The binder covered a mixed surface on its target, a DUF2750 domain-containing protein from Gammaproteobacteria: an exposed strand edge, several acidic loops and a neighbouring patch of aliphatic and aromatic side chains. All structures and outcomes described here were computed, and none was tested experimentally.

Target sequence: MSPEDQKALSNLSAEERYDYLLDAIIKNEQVWTLQSVDGVVLMSSDRVECLPIWPHAELAKEWASGDWDDCYPASIDLDSWMSRWLPGMEEDGYSLAMFPSVNEEGIVMTPAELRDQLETED

Starting minibinder, 89 residues: ELRLVLELTENGFFLRVEGGNYRVFARSRIERLPDGSYRLTARYTLTPEDEESAAILAANAGIPDIVTIEITEEEAEAIRERRRNLLDQ

Predicted structure:
């Protein structure tokens, strides 16, 4: 993706990034995470740990720049996301941070809420 | 009077804020120092949830957006284990 497109996406509002992410997950049949030698990168929102996710690898890498520059993007295909990751995260009490950017945090939602949204986008 | 406390629990790390009502986002990393000790560094953002909290945050505009604490090896491994276990989905 071009640097101009990357900046434009990162400057969207949290609600615009959420809508873009939902469309991108369905269209590209994958979602991007960050990983390091310590496992998947997590963040916290209030009293819940969240898995941050992105529509494109370059956006995840941009968020990781600076102090997290030893992290790398890793994709999860949509079938694995829906059948293994979301159910497992629901059971374990994780939530999701929807396309956080360097300028603003993302909307937080539960795995059950995201599953419902992805199933109704059809 | 705005005070930030990083809390490590069996369910993960969390940043607690005293002195108002805030939504808190934090991301953290663990660093092992050359002497073998461990340090957890968290970068955070605060979103006030009422006008009083917004005024308190504005009055404290110079507060850093990062907090660091020393942690034990046991605490560091617990955090790493939670993060690695998600890979097993």
């Amino acid at each position: 993706m071009s640097p101009e497109d990357q900046k434009a996406l990162s400057n969207l509002s949290a609600e615009e990034r959420y809508d873009y992410l939902l469309d991108a997950i369905i269209k590209n049949e994958q979602v991007w995470t960050l990983q390091s030698v310590d496992g998947v990168v997590l963040m916290s929102s209030d009293r819940v740990e969240c898995l941050p996710i992105w529509p494109h690898a370059e956006l995840a890498k941009e968020w990781a720049s600076g102090d997290w520059d030893d992290c790398y993007p890793a994709s999860i295909d949509l079938d694995s996301w829906m059948s293994r990751w979301l159910p497992g995260m629901e059971e374990d009490g994780y939530s999701l941070a929807m396309f956080p950017s360097v300028n603003e945090e993302g909307i937080v939602m539960t795995p059950a809420e995201l599953r419902d949204q992805l199933e109704t986008e059809d | 009077e705005l005070r930030l406390v990083l809390e490590l629990t069996e369910n993960g790390f969390f940043l607690r804020v005293e002195g108002g009502n805030y939504r808190v986002f934090a991301r953290s990393r663990i660093e092992r120092l050359p002497d073998g000790s461990y340090r957890l560094t968290a970068r955070y953002t605060l979103t006030p949830e009422d006008e009083e909290s917004a005024a308190i945050l504005a009055a404290n505009a110079g507060i850093p957006d990062i907090v660091t604490i020393e942690i034990t090896e046991e605490e560091a491994e617990a955090i790493r284990e939670r993060r690695r276990n998600l890979l097993d989905q």

The binder's third strand made backbone hydrogen bonds with target S44 and D46, while F14 on its second strand lay against the same stretch. Binder R27, R29 and R43 gathered around target W68. The binder's second helix ran past target D38 and on to the patch formed by target V40, L42 and Y94. Each mutant was built from, and compared with, the parent sequence, meaning the best design up to that point.

## Mutant 1: G12D and L87M

Binder G12, in the second strand, only grazed target E49, while L87, in the second helix, rested against target Q35 and G39. With aspartate and methionine in their places, the mutant was predicted to bind worse and was dropped. D12 made a backbone hydrogen bond to target E49 and M87 added target V40, but F14 lost target S44 and V48, and R82 its packing against target Y94. These losses may have outweighed the gains, though neither substitution could be blamed alone.

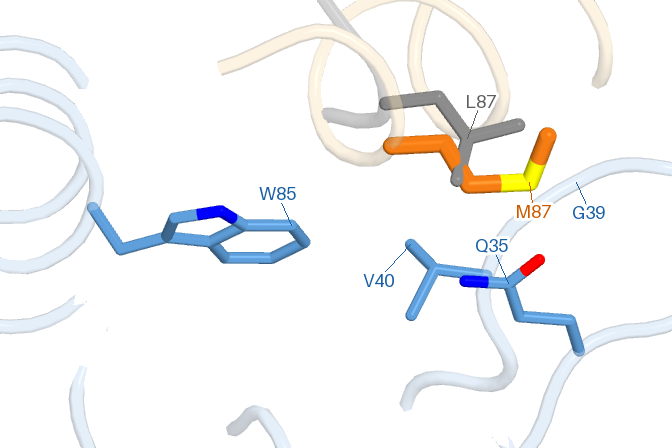
L87M beside target Q35, G39, V40 and W85, with the old side chain in gray, the new one in orange and target residues in blue. Throughout, dashed lines are the polar contacts of just the one model drawn; the text goes by what most predictions agree on, which may be fewer bonds.

## Mutant 2: F25Y

F25, in the binder's third strand, lay against target M43, S45, E105 and V108. Replacing it with tyrosine left predicted binding essentially unchanged, so the parent sequence stood. The new ring touched the same residues, and its hydroxyl apparently found nothing useful to do.

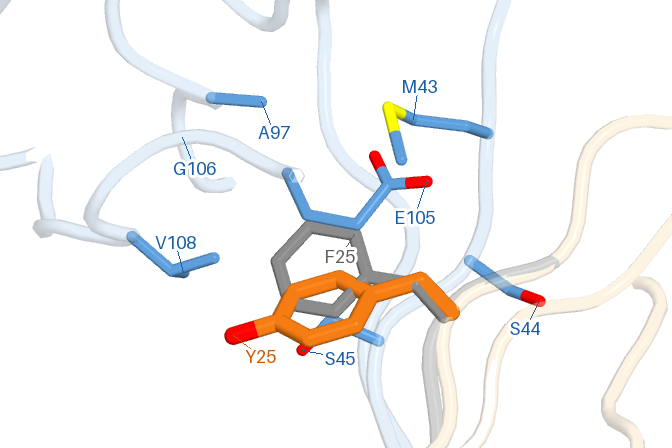
F25Y among target M43, S45, E105 and V108.

## Mutant 3: T45H

Histidine replaced T45, a fourth-strand binder residue that hydrogen-bonded to target E105. The mutant ranked about level with the parent sequence and was not kept. H45 leaned on E105 without the hydrogen bond, which suggested a roughly even trade.

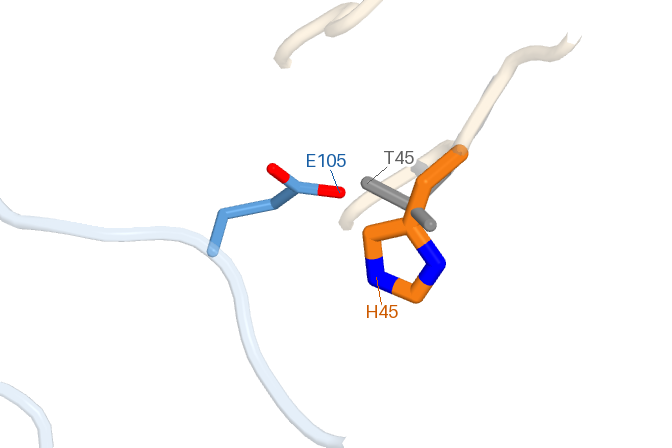
T45H next to target E105.

## Mutant 4: L15I and R23K

Two conservative substitutions came together. Binder L15, in the second strand, had marginal contact with target S44, and R23, in the third, formed a salt bridge with target D46. Predicted affinity was higher, and this mutant became the parent sequence. K23 kept the salt bridge, I15 had no stable target contact, and binder S28 lost a backbone hydrogen bond to target W68. The contacts explained neither the gain nor which substitution produced it.

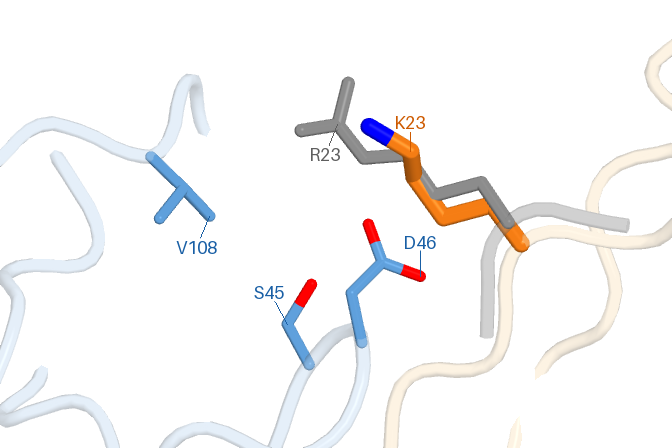
R23K near target S45, D46 and V108.

## Mutant 5: F14R and I15L

Arginine replaced binder F14, whose ring covered target S44, R47, V48 and E49, while the non-contacting I15 reverted to leucine. The pair ranked lower and was discarded. Of the ring's partners, R14 retained only R47, bringing two positive charges together. Lost packing and repulsion were plausible causes, although the reversion may also have contributed.

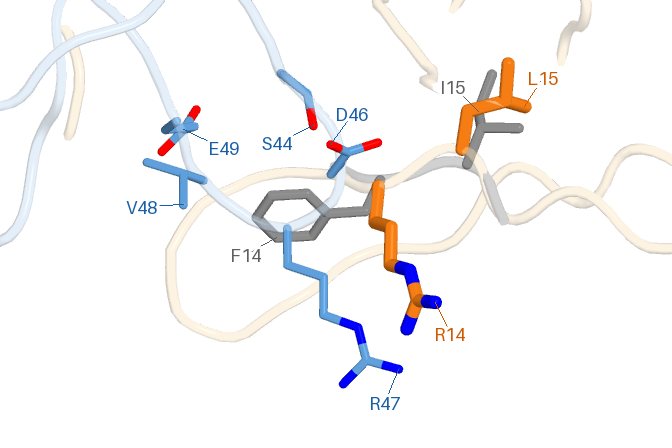
F14R and I15L with target S44, R47, V48 and E49.

## Mutant 6: F25D

Binder F25, still lying on target M43, S45, E105 and V108, was changed to the much smaller, negatively charged aspartate. Predicted binding improved, and the substitution was carried forward. D25 gave up V108 but kept the other partners and hydrogen-bonded to target S45. A short polar side chain may have suited that serine better than either aromatic ring. This was at best a partial explanation, since binder K23 lost its salt bridge, and like charges met between D25 and target E105 and between binder E49 and target D46.

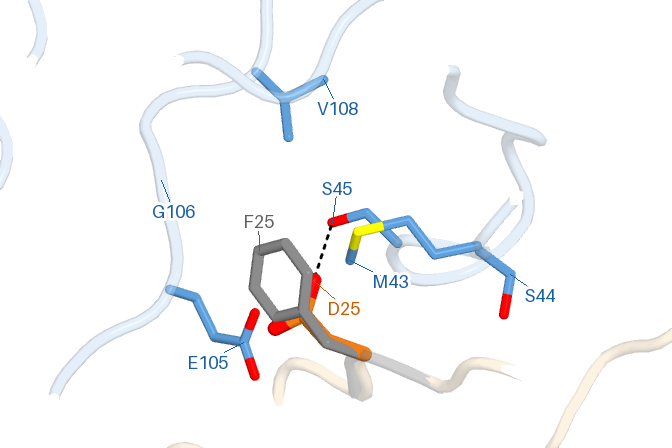
F25D among target M43, S45, E105 and V108.

## Mutant 7: R83E and R84Y

In the binder's second helix, R83 touched target G39 and L42 and shared a backbone hydrogen bond with target V40. Binder R84 lay against target D38 and bonded to the backbone of target V37. With glutamate and tyrosine here, predicted affinity was far lower, and both arginines stayed. E83 preserved the backbone bond and the L42 contact, but Y84 hardly reached the target. Removing two positive charges and adding a negative one probably suited this acidic region poorly, though the two effects were not separated.

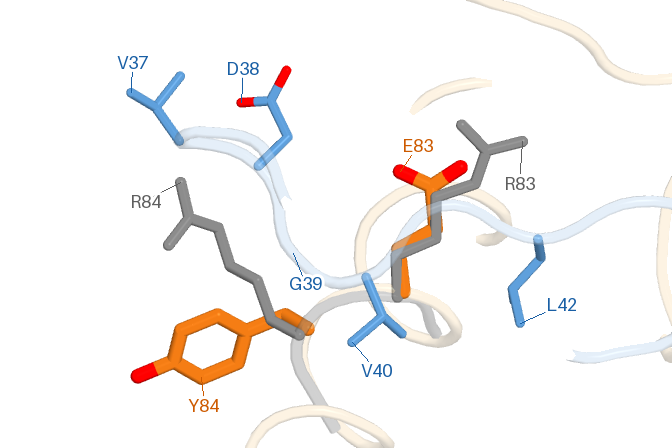
R83E and R84Y alongside target V37, D38, G39, V40 and L42.

## Mutant 8: R82H

On the same helix, R82 formed a salt bridge with target E49 and a hydrogen bond with target Y94. The histidine mutant was inferior by the score and was set aside. H82 hydrogen-bonded to target E49 but no longer to Y94. Shorter and mostly neutral, histidine seemed unable to supply both the charge and the reach of arginine.

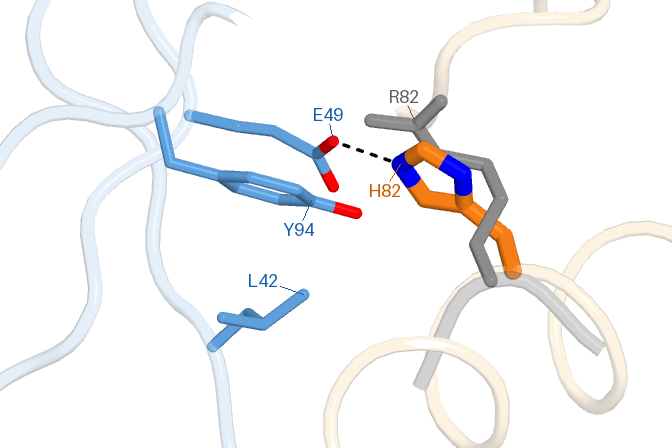
R82H with target L42, E49 and Y94.

## Mutant 9: L87F

Phenylalanine took the place of binder L87, which sat against target Q35 and G39. This mutant was predicted to bind far worse, so leucine remained. F87 touched only Q35, and binder R84 lost its hold on target V37 and D38. The rigid ring may have fitted badly enough to shift the helix against that loop.

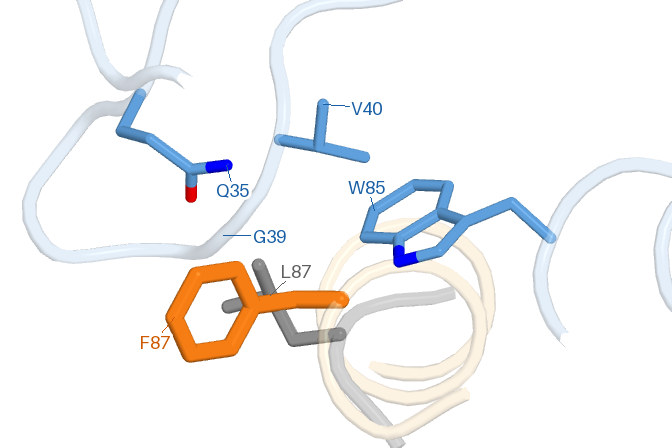
L87F beside target Q35, G39, V40 and W85.

## Mutant 10: A42V and I66T

Binder A42, in the fourth strand, had no lasting contact with the target, and I66, in the fifth, just brushed target D67. Substituting valine and threonine reduced predicted binding, and neither was retained. Neither new residue engaged the target, yet binder R43 lost its salt bridge to target D67. One or both substitutions may have acted indirectly, by altering the sheet that positioned R43.

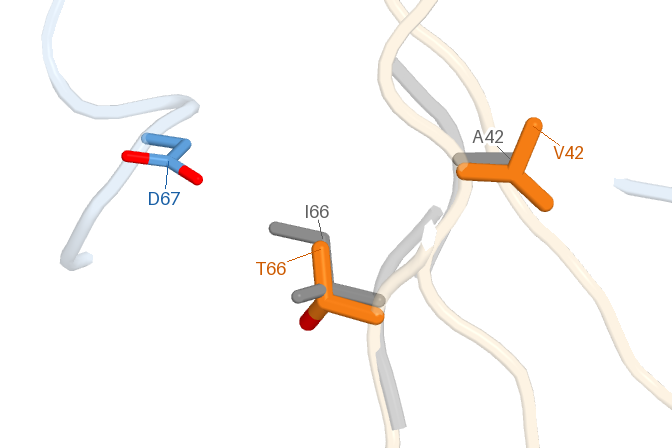
I66T and A42V with target D67.

## Mutant 11: L87H

Binder L87, the neighbour of target Q35 and G39, was next changed to histidine. The mutant ranked lower, leaving the parent sequence in place. H87 hydrogen-bonded to Q35 but lost the leucine's packing, and binder R84 again let go of target V37 and D38. Together with L87F, this suggested that flat rings fitted here less well than leucine, even when they offered a hydrogen bond.

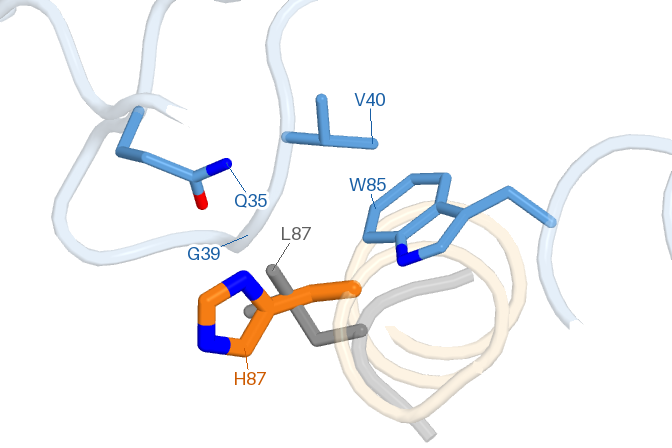
L87H beside target Q35, G39, V40 and W85.

## Mutant 12: Q89W

The binder's terminal residue, Q89, touched target W85 and made a backbone hydrogen bond to target R84. With tryptophan there, predicted affinity was about the same, and the substitution was not adopted. W89 kept both interactions and spread over target G88, M89, D92 and Y94, while binder L87 traded target G39 for V40. Why the wider footprint brought no benefit was unclear, though ordering a mobile chain end may have carried a cost.

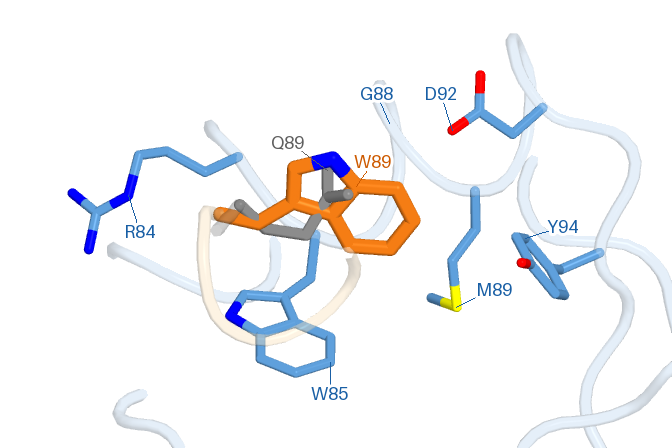
Q89W with target R84, W85, G88, M89, D92 and Y94.

## Mutant 13: L86W

L86, on the binder's second helix, nestled among target V40, L42, W85 and Y94. Enlarging it to tryptophan sharply reduced predicted binding, and the mutant was rejected. W86 reached target M89 and hydrogen-bonded to Y94, but left V40 and L42. Binder R84 and L87 also lost contacts. The indole was probably too large for the leucine's niche and displaced its neighbours.

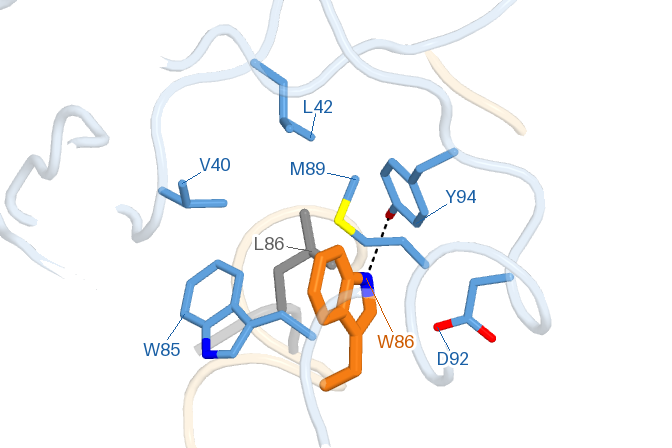
L86W among target V40, L42, W85, M89 and Y94.

## Mutant 14: R82Y

Tyrosine replaced binder R82, the polar link to target E49 and Y94. The result ranked far below the parent sequence and went no further. Y82 lay against both residues but made neither the salt bridge nor the hydrogen bond. As with histidine, the likely lesson was that touching target E49 could not substitute for pairing with its charge.

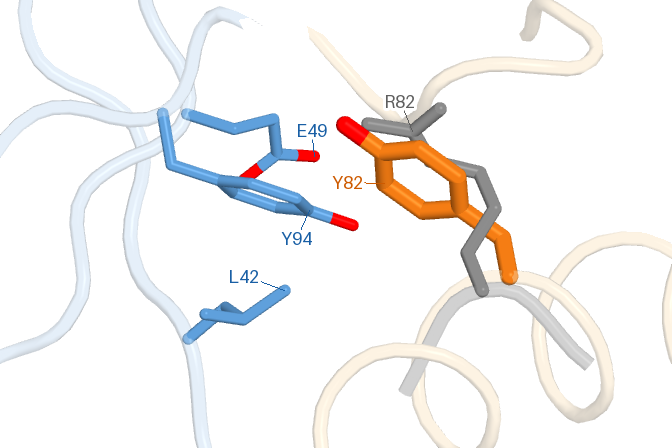
R82Y with target L42, E49 and Y94.

## Mutant 15: F14S

Binder F14, spanning target S44, R47, V48 and E49, was cut down to serine. Predicted affinity was lower, so phenylalanine stayed. S14 reached only R47, and salt bridges disappeared between binder E7 and target R47 and between binder R29 and target D70. Beyond providing contact area, the ring may have helped hold R47 in position.

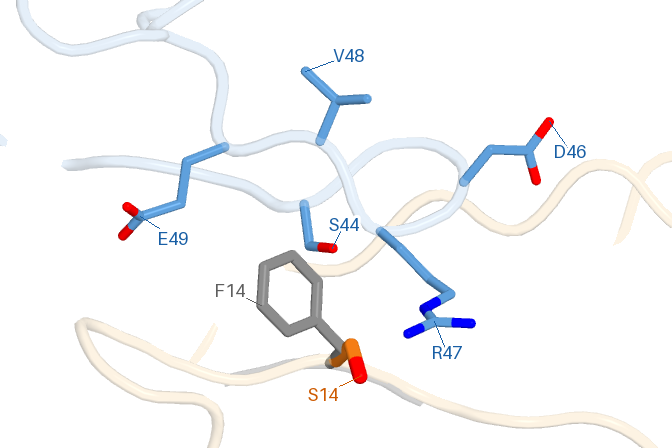
F14S facing target S44, R47, V48 and E49.

## Mutant 16: K23R

Binder K23, by now hydrogen-bonded to target S45, reverted to the original arginine. This mutant was superior by the score and became the parent sequence. R23 kept the bond to S45 and added one to the backbone of target G106, although binder R84 lost its packing on target D38. The branched guanidinium group probably bridged partners that lysine could not. Since R23 had initially paired with target D46, its role appeared to depend on its surroundings, which now included binder D25.

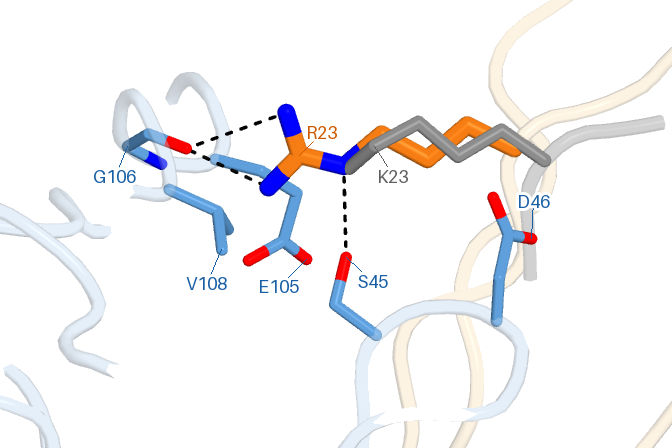
K23R near target S45, D46, E105 and G106.

## Mutant 17: F14L

Leucine, hydrophobic but not aromatic, replaced binder F14 over target S44, R47, V48 and E49. The mutant was predicted to bind far worse and was not carried forward. Like arginine and serine before it, L14 kept only R47. Hydrophobicity alone seemed insufficient, and the broad, flat shape of phenylalanine was probably what matched this surface.

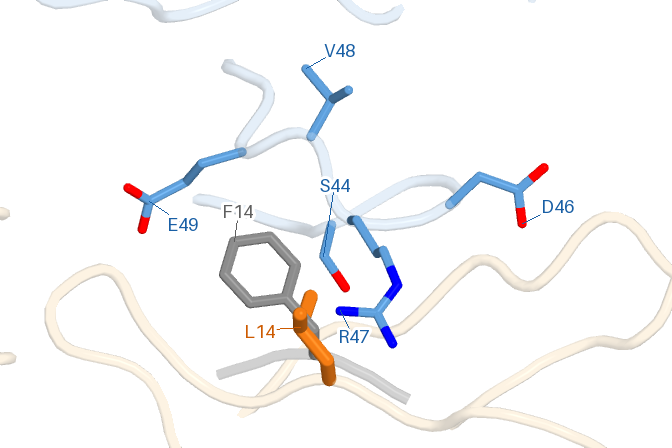
F14L facing target S44, R47, V48 and E49.

## The resulting design and what the target wants

The best design was mutant 16, which ranked far higher than the starting binder and had a confidently predicted interface. Because position 23 had returned to arginine, it differed from the start only by L15I and F25D.

Final sequence: ELRLVLELTENGFFIRVEGGNYRVDARSRIERLPDGSYRLTARYTLTPEDEESAAILAANAGIPDIVTIEITEEEAEAIRERRRNLLDQ

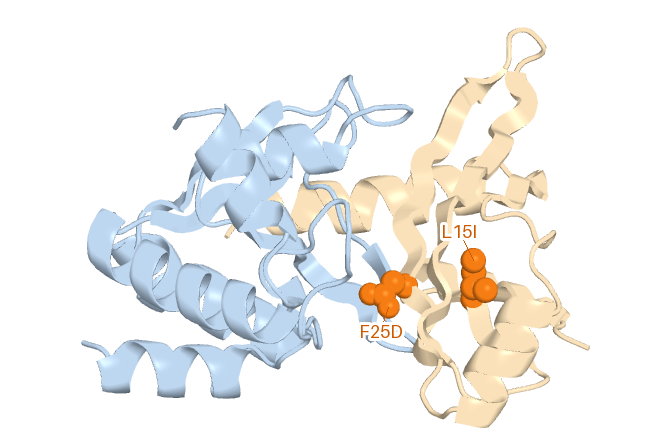
The whole final complex, with the target in pale blue, the binder in pale orange and the side chains changed by L15I and F25D as orange spheres.

On the binder's sheet, the predictions favored phenylalanine at 14, aspartate over an aromatic ring at 25 and, alongside that aspartate, arginine at 23. The advantage of D25 remained partly unexplained, as its hydrogen bond to target S45 was absent from the final model, and I15 was never tested alone. Backbone pairing of binder V24 and A26 with target D46 and S44 persisted, as did the arginines around target W68, though none of these positions was varied.

On the binder's second helix, the predictions favored arginine at 82 to link target E49 and Y94, and leucines at 86 and 87 to fit against target V40, L42, Q35 and G39. Arginines at binder positions 83 and 84 were also preferred, on the evidence of one joint substitution. The changes to avoid were removing the ring at 14, stripping positive charge from the helix and putting rings in place of its two interface leucines, even where they offered a new hydrogen bond.